# Nanobody mutations against a Planctomycetia thioesterase

The target was a thioesterase from Planctomycetia.

Target sequence: MGFEVDAGGIGEARVSLNCGSHLHNPMQRVHGGAIAALADAAMGIAFGRTLLDNEDFSTIEMKVNYLRPVKDGVITAEASVLERGLRIGFVECTIRNAKGKRVATGTCTCTVISN

Starting nanobody, numbered sequentially along the chain: QVQLVESGGGLVQAGGSLRLSCAASGSISDNYIVGWYRQAPGKQRELVAAIISNGRTYYADSVKGRFTLSRDNAKNTVYLQMNSLKPEDTAVYYCNVKSGGTYWGQGTQVTVSS

Predicted starting complex, target first:
Amino acid sequence: MGFEVDAGGIGEARVSLNCGSHLHNPMQRVHGGAIAALADAAMGIAFGRTLLDNEDFSTIEMKVNYLRPVKDGVITAEASVLERGLRIGFVECTIRNAKGKRVATGTCTCTVISN
Amino acid sequence: QVQLVESGGGLVQAGGSLRLSCAASGSISDNYIVGWYRQAPGKQRELVAAIISNGRTYYADSVKGRFTLSRDNAKNTVYLQMNSLKPEDTAVYYCNVKSGGTYWGQGTQVTVSS
């Protein structure tokens, strides 16, 4: 998918995607599915960084709000874990374009799987 | 909302020790993440150490073996014990709490002279 992942702290992630025509819908804008995939990746990495060695996780629910269309250029998702319980976590994400404008927001609920 | 009060910074000679405190007030969930970040002049803020409510700790490679996190749940306070300090540890140290939101303290200066 072409995601670029920055080094991040525990419970955080920054993930970028360089958008071009291969991601466009018929209206020549970046498909909402690609934006959602970026959000999912960023939130999943942020949550994954909180896991113990014997843990894994699954995303139960994700919501994305699309706030601005994206045509071209780099979009960057910044995700932060807001709650890390024994079994349930909650993560938020904001996606911005190269001008710093918010193009989408996301949240997700994750479940911890112990091995 | 959550308010954070950092203390314990100051000037110390290389090889010395400091203990930073981060006292939290307000509504803290049981599912928190507490971290110490630092920012030296001209550099990006970096994660130094963190503790999650489940007991997991993190230390940056540059501080492993020298810095130790601990917590006092009765005082709702997290401590960063910094031993064997080096001039490159000089920075403003920030407390960060993730608990329903993300909250930052105002920072405390640590200066390590050679």
């Amino acid at each position: 998918m072409g995601f670029e992942v920055d080094a991040g702290g525990i419970g955080e992630a920054r993930v970028s995607l360089n958008c071009g025509s291969h991601l466009h819908n018929p209206m020549q804008r970046v498909h909402g599915g690609a934006i959602a995939a970026l959000a999912d990746a960023a939130m999943g990495i942020a949550f994954g960084r909180t896991l113990l060695d014997n843990e894994d996780f699954s995303t139960i629910e994700m919501k994305v709000n699309y706030l601005r269309p994206v045509k071209d250029g780099v979009i960057t998702a910044e995700a932060s874990v807001l709650e890390r319980g024994l079994r349930i976590g909650f993560v938020e994400c904001t996606i911005r374009n190269a001008k710093g404008k918010r193009v989408a927001t996301g949240t997700c609920t994750c479940t911890v799987i112990s091995n | 909302q959550v308010q954070l009060v950092e203390s314990g910074g100051g000037l110390v000679q290389a090889g010395g020790s400091l203990r930073l405190s981060c006292a939290a007030s307000g509504s803290i969930s049981d599912n928190y993440i507490v971290g110490w970040y630092r920012q030296a002049p001209g550099k990006q803020r970096e994660l130094v150490a963190a503790i999650i409510s489940n007991g997991r700790t993190y230390y940056a490679d540059s501080v492993k073996g020298r810095f130790t996190l601990s917590r006092d749940n009765a005082k709702n306070t997290v401590y960063l014990q910094m031993n064997s300090l080096k001039p490159e540890d000089t920075a403003v140290y920030y407390c960060n709490v993730k608990s329903g939101g993300t909250y930052w303290g105002q920072g405390t200066q640590v200066t390590v002279s050679s």

All structures and outcomes here came from computational prediction, and no binding was measured.

## CDR3 and CDR1 beside the target's L82–G85 stretch

The first candidate carried S99H in CDR3, where the serine only grazed the target's L82 and E83. Predicted affinity decreased relative to the starting design, which remained the incumbent. The variant could not be placed reliably on the target, perhaps because a histidine ring needs more room than this spot offers.

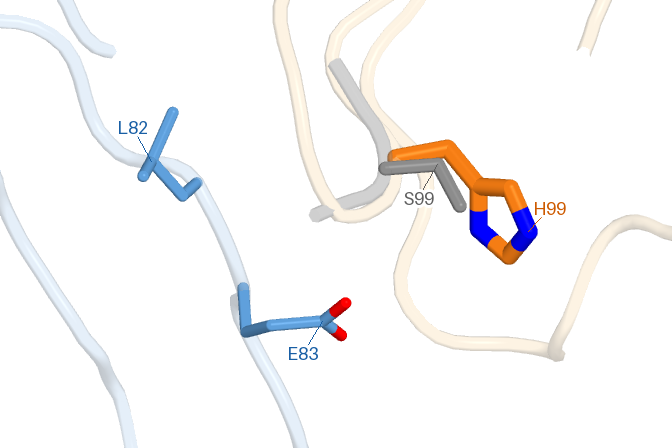
S99H beside the target's L82 and E83, with the old side chain in gray, the new one in orange and target residues in blue. The close-ups each come from a single predicted structure, whose polar contacts are dashed; the discussion ignores those that don't recur across predictions.

G100P altered the next CDR3 residue, a glycine whose backbone hydrogen-bonded to the target's L82 backbone and to E83. Predicted binding was greatly reduced, and no dependable complex emerged. Proline lacks a backbone NH and restricts the chain's shape, either of which could have disrupted this close pairing.

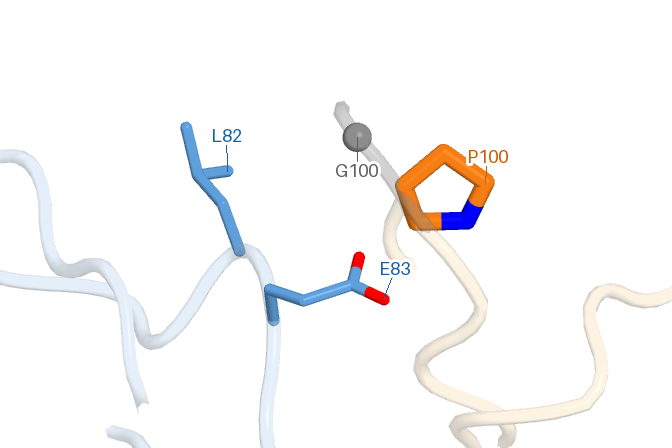
G100P with the target's L82 and E83.

In CDR1, N31E replaced an asparagine that hydrogen-bonded to the target's E83, lay against E83, R84 and G85, and paired backbone to backbone with R84. This candidate was a poorer predicted binder. Its position on the target was uncertain, but a longer, negatively charged side chain would plausibly fit badly beside E83.

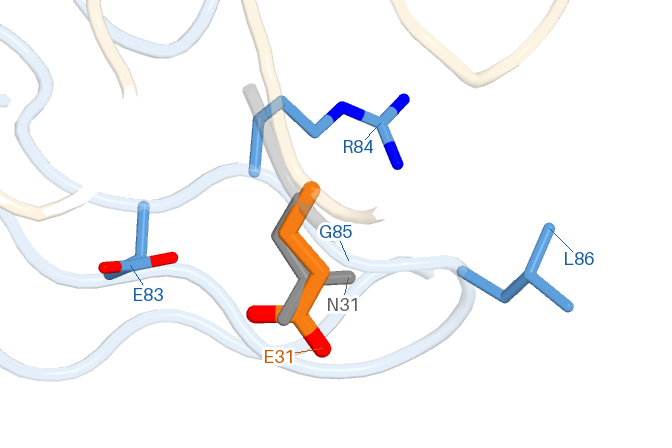
N31E with the target's E83, R84, G85 and L86.

The next candidate combined N31G, removing that same asparagine side chain, with T102L in CDR3, where threonine brushed the target's S80 and L82. Predicted affinity increased, and this became the incumbent. G31 kept the backbone bond to the target's R84 and now bonded to E83 through its own backbone, while L102 only skimmed L82. Elsewhere, the binder's N54 gained contact with the target's L52, and the binder's L47 lost contact with I10. Glycine may have let CDR1 settle more comfortably against the strand, but neither mutation was tested alone.

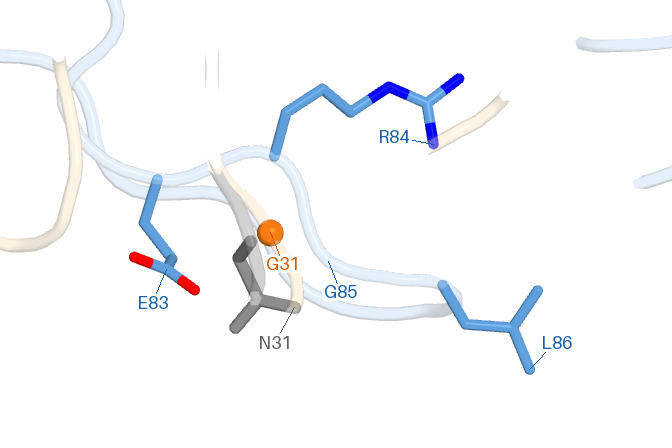
N31G with the target's E83, R84, G85 and L86.

## CDR2 and CDR3 on the target's loops and strands

Y58M in CDR2 came together with K98Y in CDR3. The tyrosine had rested on the target's I10, and the lysine had formed a salt bridge with its E12. Predicted affinity fell sharply, with no trustworthy model of the complex. Losing the charge pair was a likely cost, since tyrosine cannot replace lysine's positive charge, though Y58M may also have contributed.

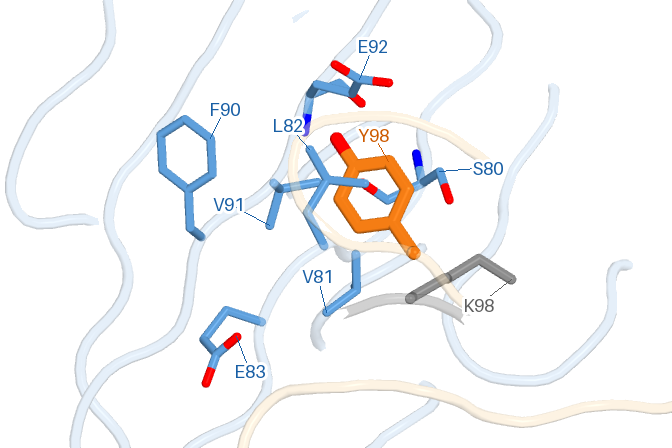
K98Y, laid onto the earlier design's pose, with the target's S80–E83 and F90–E92.

Y58D changed only the tyrosine lying against the target's I10. Predicted binding was essentially unchanged, and the incumbent was kept. The aspartate still reached I10, which suggested that an aromatic ring was not essential here, at least in this design.

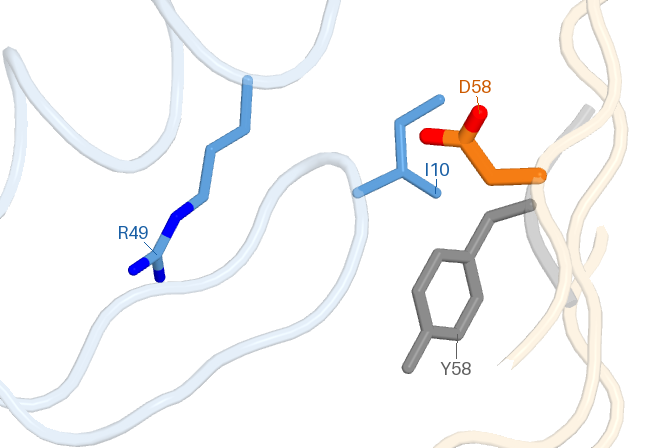
Y58D with the target's I10 and R49.

G100S and G101N replaced adjacent CDR3 glycines. The first made the backbone bonds to the target's L82 and E83, and the second had only glancing contact with L82. The result was a much poorer predicted binder, with no well-defined placement. The loop may need glycine's small size or unusual backbone angles to meet the strand, but the two mutations could not be separated.

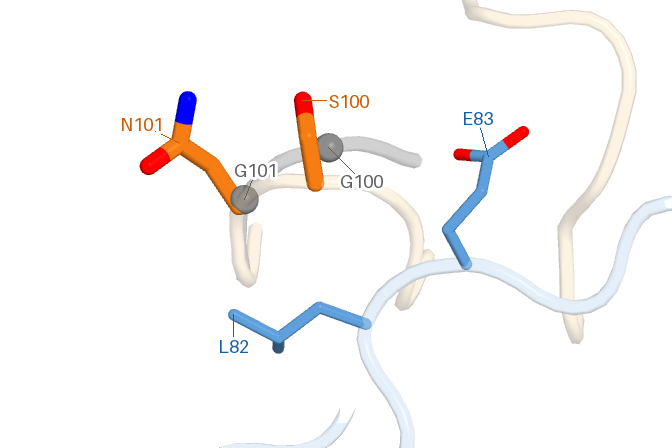
G100S and G101N, laid onto the earlier design's pose, with the target's L82 and E83.

N54Q lengthened a CDR2 side chain that hydrogen-bonded to the backbone of the target's helical T50 and leaned on L52 in the following loop. Predicted affinity decreased steeply, and the binding arrangement was left unresolved. Glutamine offers the same amide one carbon farther out, so reach probably mattered as much as chemistry.

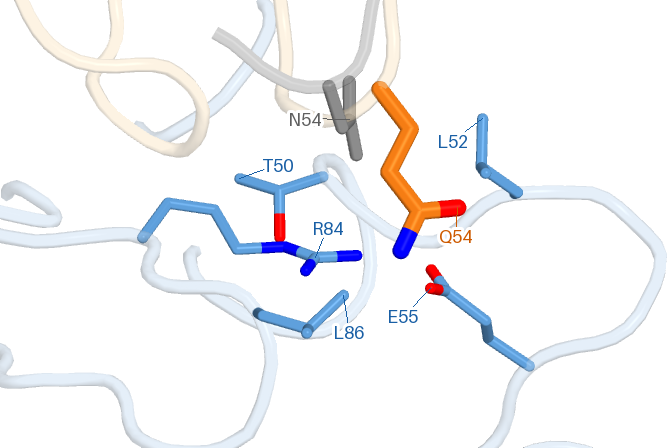
N54Q, laid onto the earlier design's pose, with the target's T50, L52, E55, R84 and L86.

Nearby in CDR2, R56W replaced an arginine that touched the target's I10 and hydrogen-bonded to the backbone at R49 and L51. Predicted binding was strongly reduced. No reliable complex was obtained. Backbone carbonyls near a helix end suit a flexible, positively charged donor, a role that a rigid tryptophan would probably fill poorly.

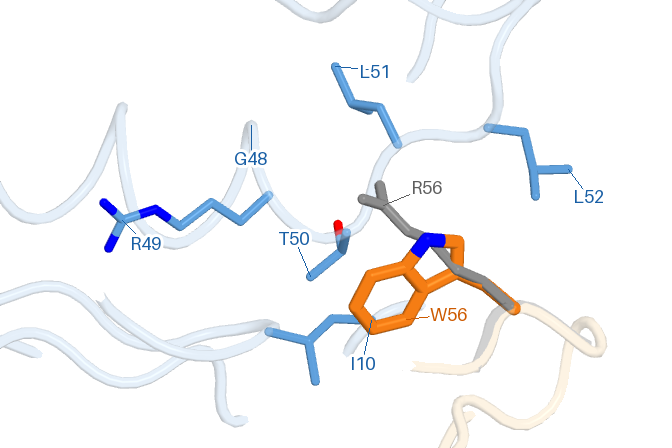
R56W, laid onto the earlier design's pose, with the target's I10 and G48–L52.

G31N restored the CDR1 asparagine, while G100R put arginine into CDR3. Both glycines had made backbone bonds to the target's strand, G31 with E83 and R84, and G100 with L82 and E83. This candidate was a far poorer predicted binder and could not be positioned with confidence. Because the starting design had accommodated N31, crowding by R100 seemed the likelier cause, although it was not isolated.

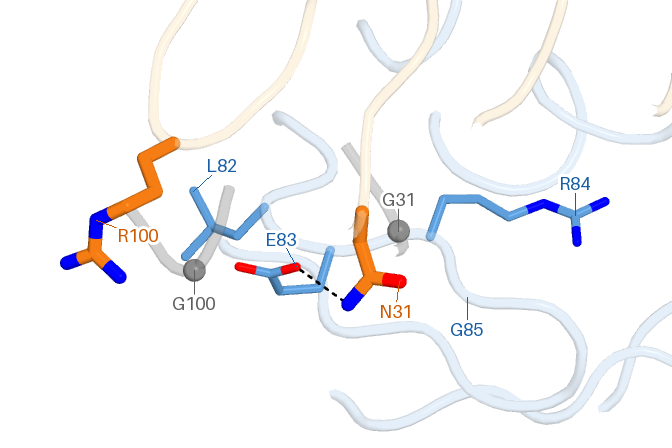
G31N and G100R with the target's L82, E83, R84 and G85.

## CDR2 around the target's I10 and R49–L52

R56K exchanged one positive side chain for another at the binder position that contacted the target's I10 and the R49 and L51 backbone. Predicted binding was improved, and the lysine variant became the incumbent. K56 preserved those interactions and added contact with the target's T50. Its slimmer tip may have fitted the helix end better than arginine's broad guanidinium group while still donating hydrogen bonds.

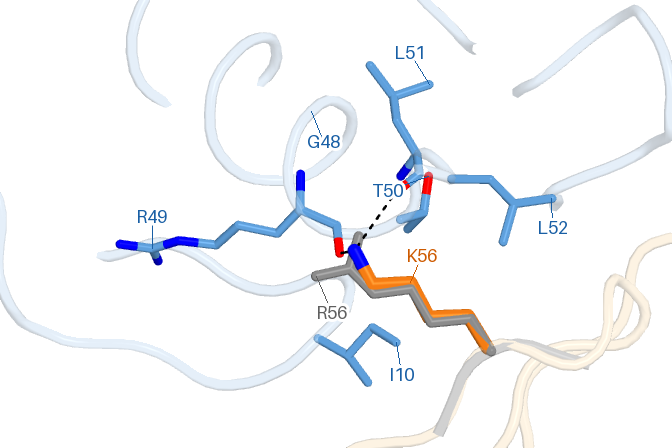
R56K with the target's I10 and G48–L52.

N54Q was then tested alongside K56, with the asparagine still bonded to the target's T50 backbone and resting against L52. Predicted affinity again dropped sharply, and the model gave no dependable placement. The same result with either arginine or lysine at binder position 56 supported the idea that the shorter amide had the appropriate reach.

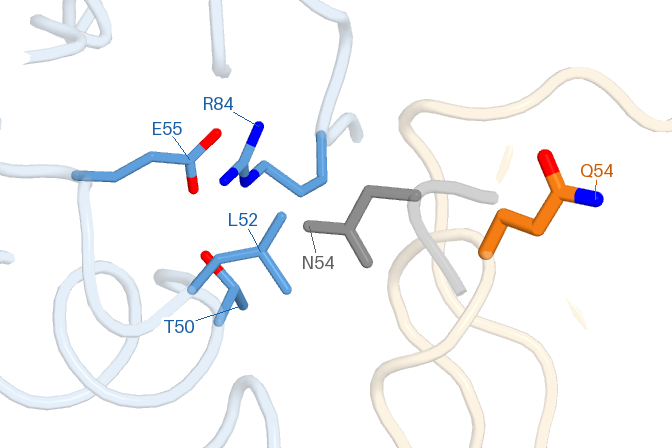
N54Q, laid onto the earlier design's pose, with the target's T50, L52, E55 and R84.

Y58L replaced the binder's tyrosine, which by now lay against both G9 and I10 in a target loop. Predicted binding was greatly reduced. Leucine still touched both residues, although the binder's K56 lost its contact with I10. That shift may have contributed, but the contacts did not really explain why leucine cost so much when aspartate had been tolerated earlier.

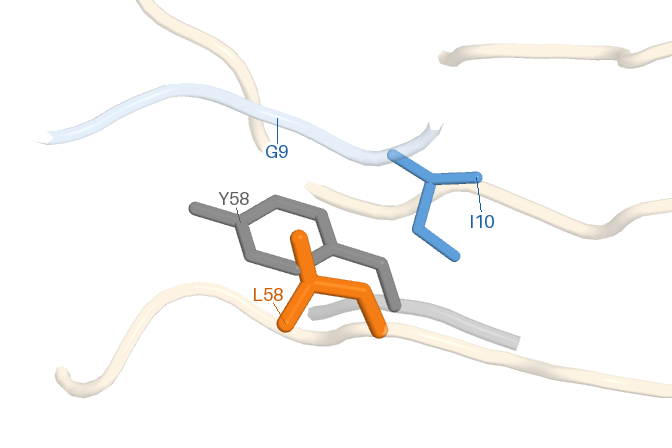
Y58L with the target's G9 and I10.

## Contacts across the three CDRs

G31R added a long, positive side chain to the CDR1 position whose backbone bonded to the target's E83 and R84. It produced a much poorer predicted binder. Yet the arginine formed a salt bridge with E83, lay against E83, R84 and G85, and kept the backbone bond to R84. Only the bond from its backbone to E83 disappeared. Together with N31E, this suggested that a long side chain of either charge was unwelcome, even when it added attractive-looking contacts.

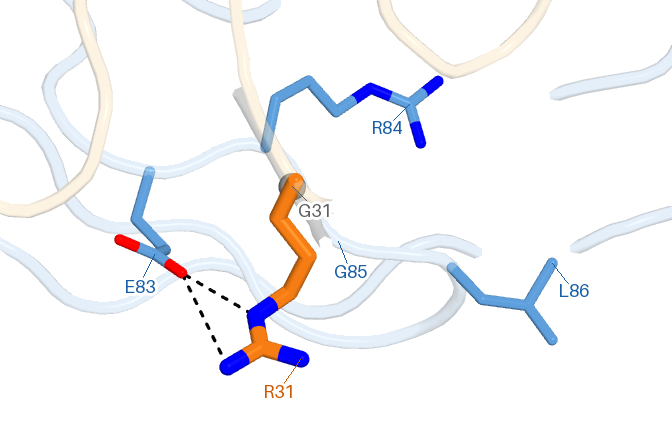
G31R with the target's E83, R84, G85 and L86.

K56F and Y58V changed CDR2 together. The lysine had touched the target's I10 and T50 and bonded to the R49 and L51 backbone, while the tyrosine had covered G9 and I10. Predicted affinity decreased by a wide margin, and no convincing complex was found. Phenylalanine cannot donate lysine's hydrogen bonds, which was a plausible cause, but the valine could have been costly too.

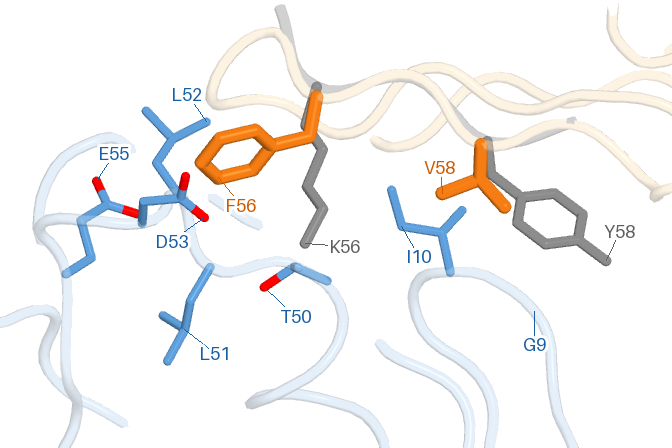
K56F and Y58V, laid onto the earlier design's pose, with the target's G9, I10, T50–D53 and E55.

S53N enlarged a CDR2 serine that, in the incumbent, made only light contact with the target's R84. Predicted binding was reduced. The asparagine had no consistent contact with the target, and the binder's neighboring I52 lost its contact with R84, although the binder's L102 gained one with L82. The larger residue may have nudged CDR2 away from R84.

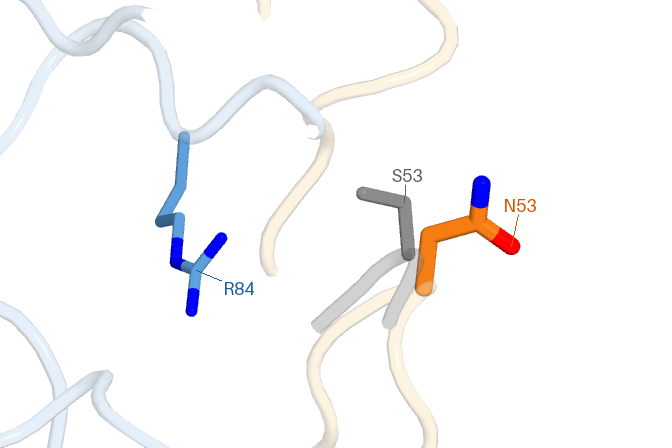
S53N with the target's R84.

S99I placed a branched hydrophobic residue at the CDR3 serine that grazed the target's L82 and E83. This was a far poorer predicted binder, with an uncertain placement. Since histidine had also been unfavorable, the loop probably needed a small residue here, possibly to keep the binder's G100 aligned with the target strand.

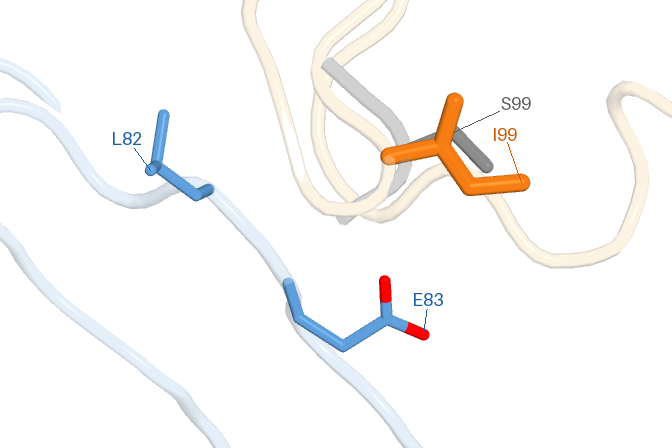
S99I, laid onto the earlier design's pose, with the target's L82 and E83.

L102N replaced a CDR3 leucine that had no consistent contact with the target in the incumbent. Predicted affinity increased, and this candidate became the incumbent. The asparagine only brushed the target's L82, too little to explain the gain. A polar residue may simply have suited this peripheral position, or helped shape the loop.

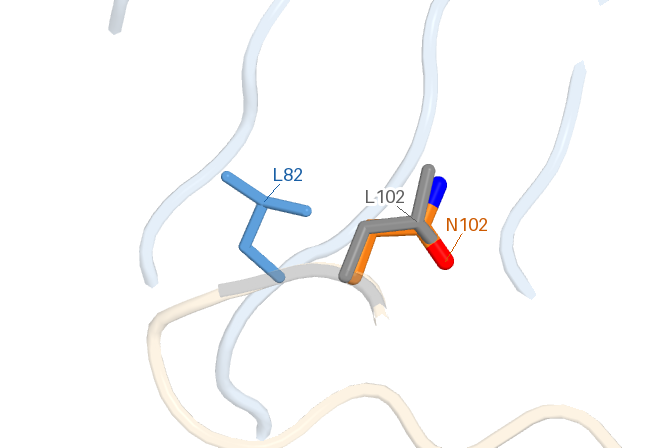
L102N with the target's L82.

## The interface as a whole

The L102N candidate was the best overall, differing from the start by N31G, R56K and T102N. It was a much better predicted binder than the starting nanobody, although its modelled interface was only moderately confident.

Final sequence: QVQLVESGGGLVQAGGSLRLSCAASGSISDGYIVGWYRQAPGKQRELVAAIISNGKTYYADSVKGRFTLSRDNAKNTVYLQMNSLKPEDTAVYYCNVKSGGNYWGQGTQVTVSS

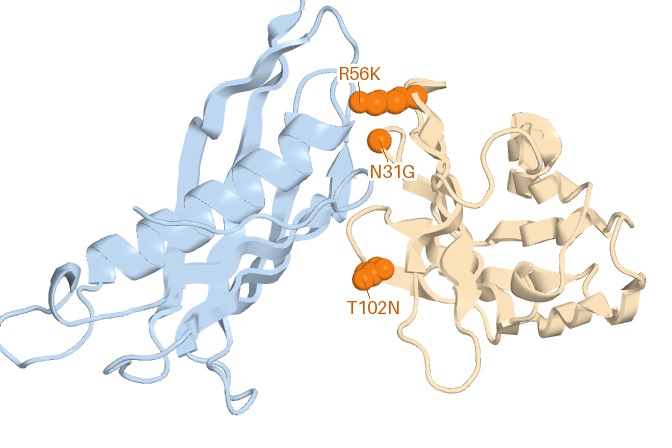
The whole final complex, with the target in pale blue, the binder in pale orange and side chains that differ from the start as orange spheres.

Along the target's L82–R84 strand, the predictions favored close backbone pairing through small binder residues. G31 and G100 made those bonds, with serines retained at 53 and 99. The binder's S29 also hydrogen-bonded to E83, and its I33 lay against V81 and R84, though neither was varied.

Around the target's R49–L52, the predictions favored hydrogen-bond donors of suitable length and shape: asparagine at binder position 54 and lysine at 56. The binder's I52, also unvaried, supplied nonpolar contact with I10, T50 and R84. Y58 covered the target's G9 and I10, where aspartate was tolerated in an earlier design but leucine was unfavorable. The target's E12 was held by the binder's Y37 and K98, so a positive charge at 98 appeared worth keeping. At the peripheral position 102, asparagine was preferred to leucine.

The predictions argued against long side chains at binder position 31, larger residues at 53 and 99, glutamine at 54, aromatics at 56 and replacing G100. They favored preserving the close fit to the target's backbone over adding bulk for extra contacts.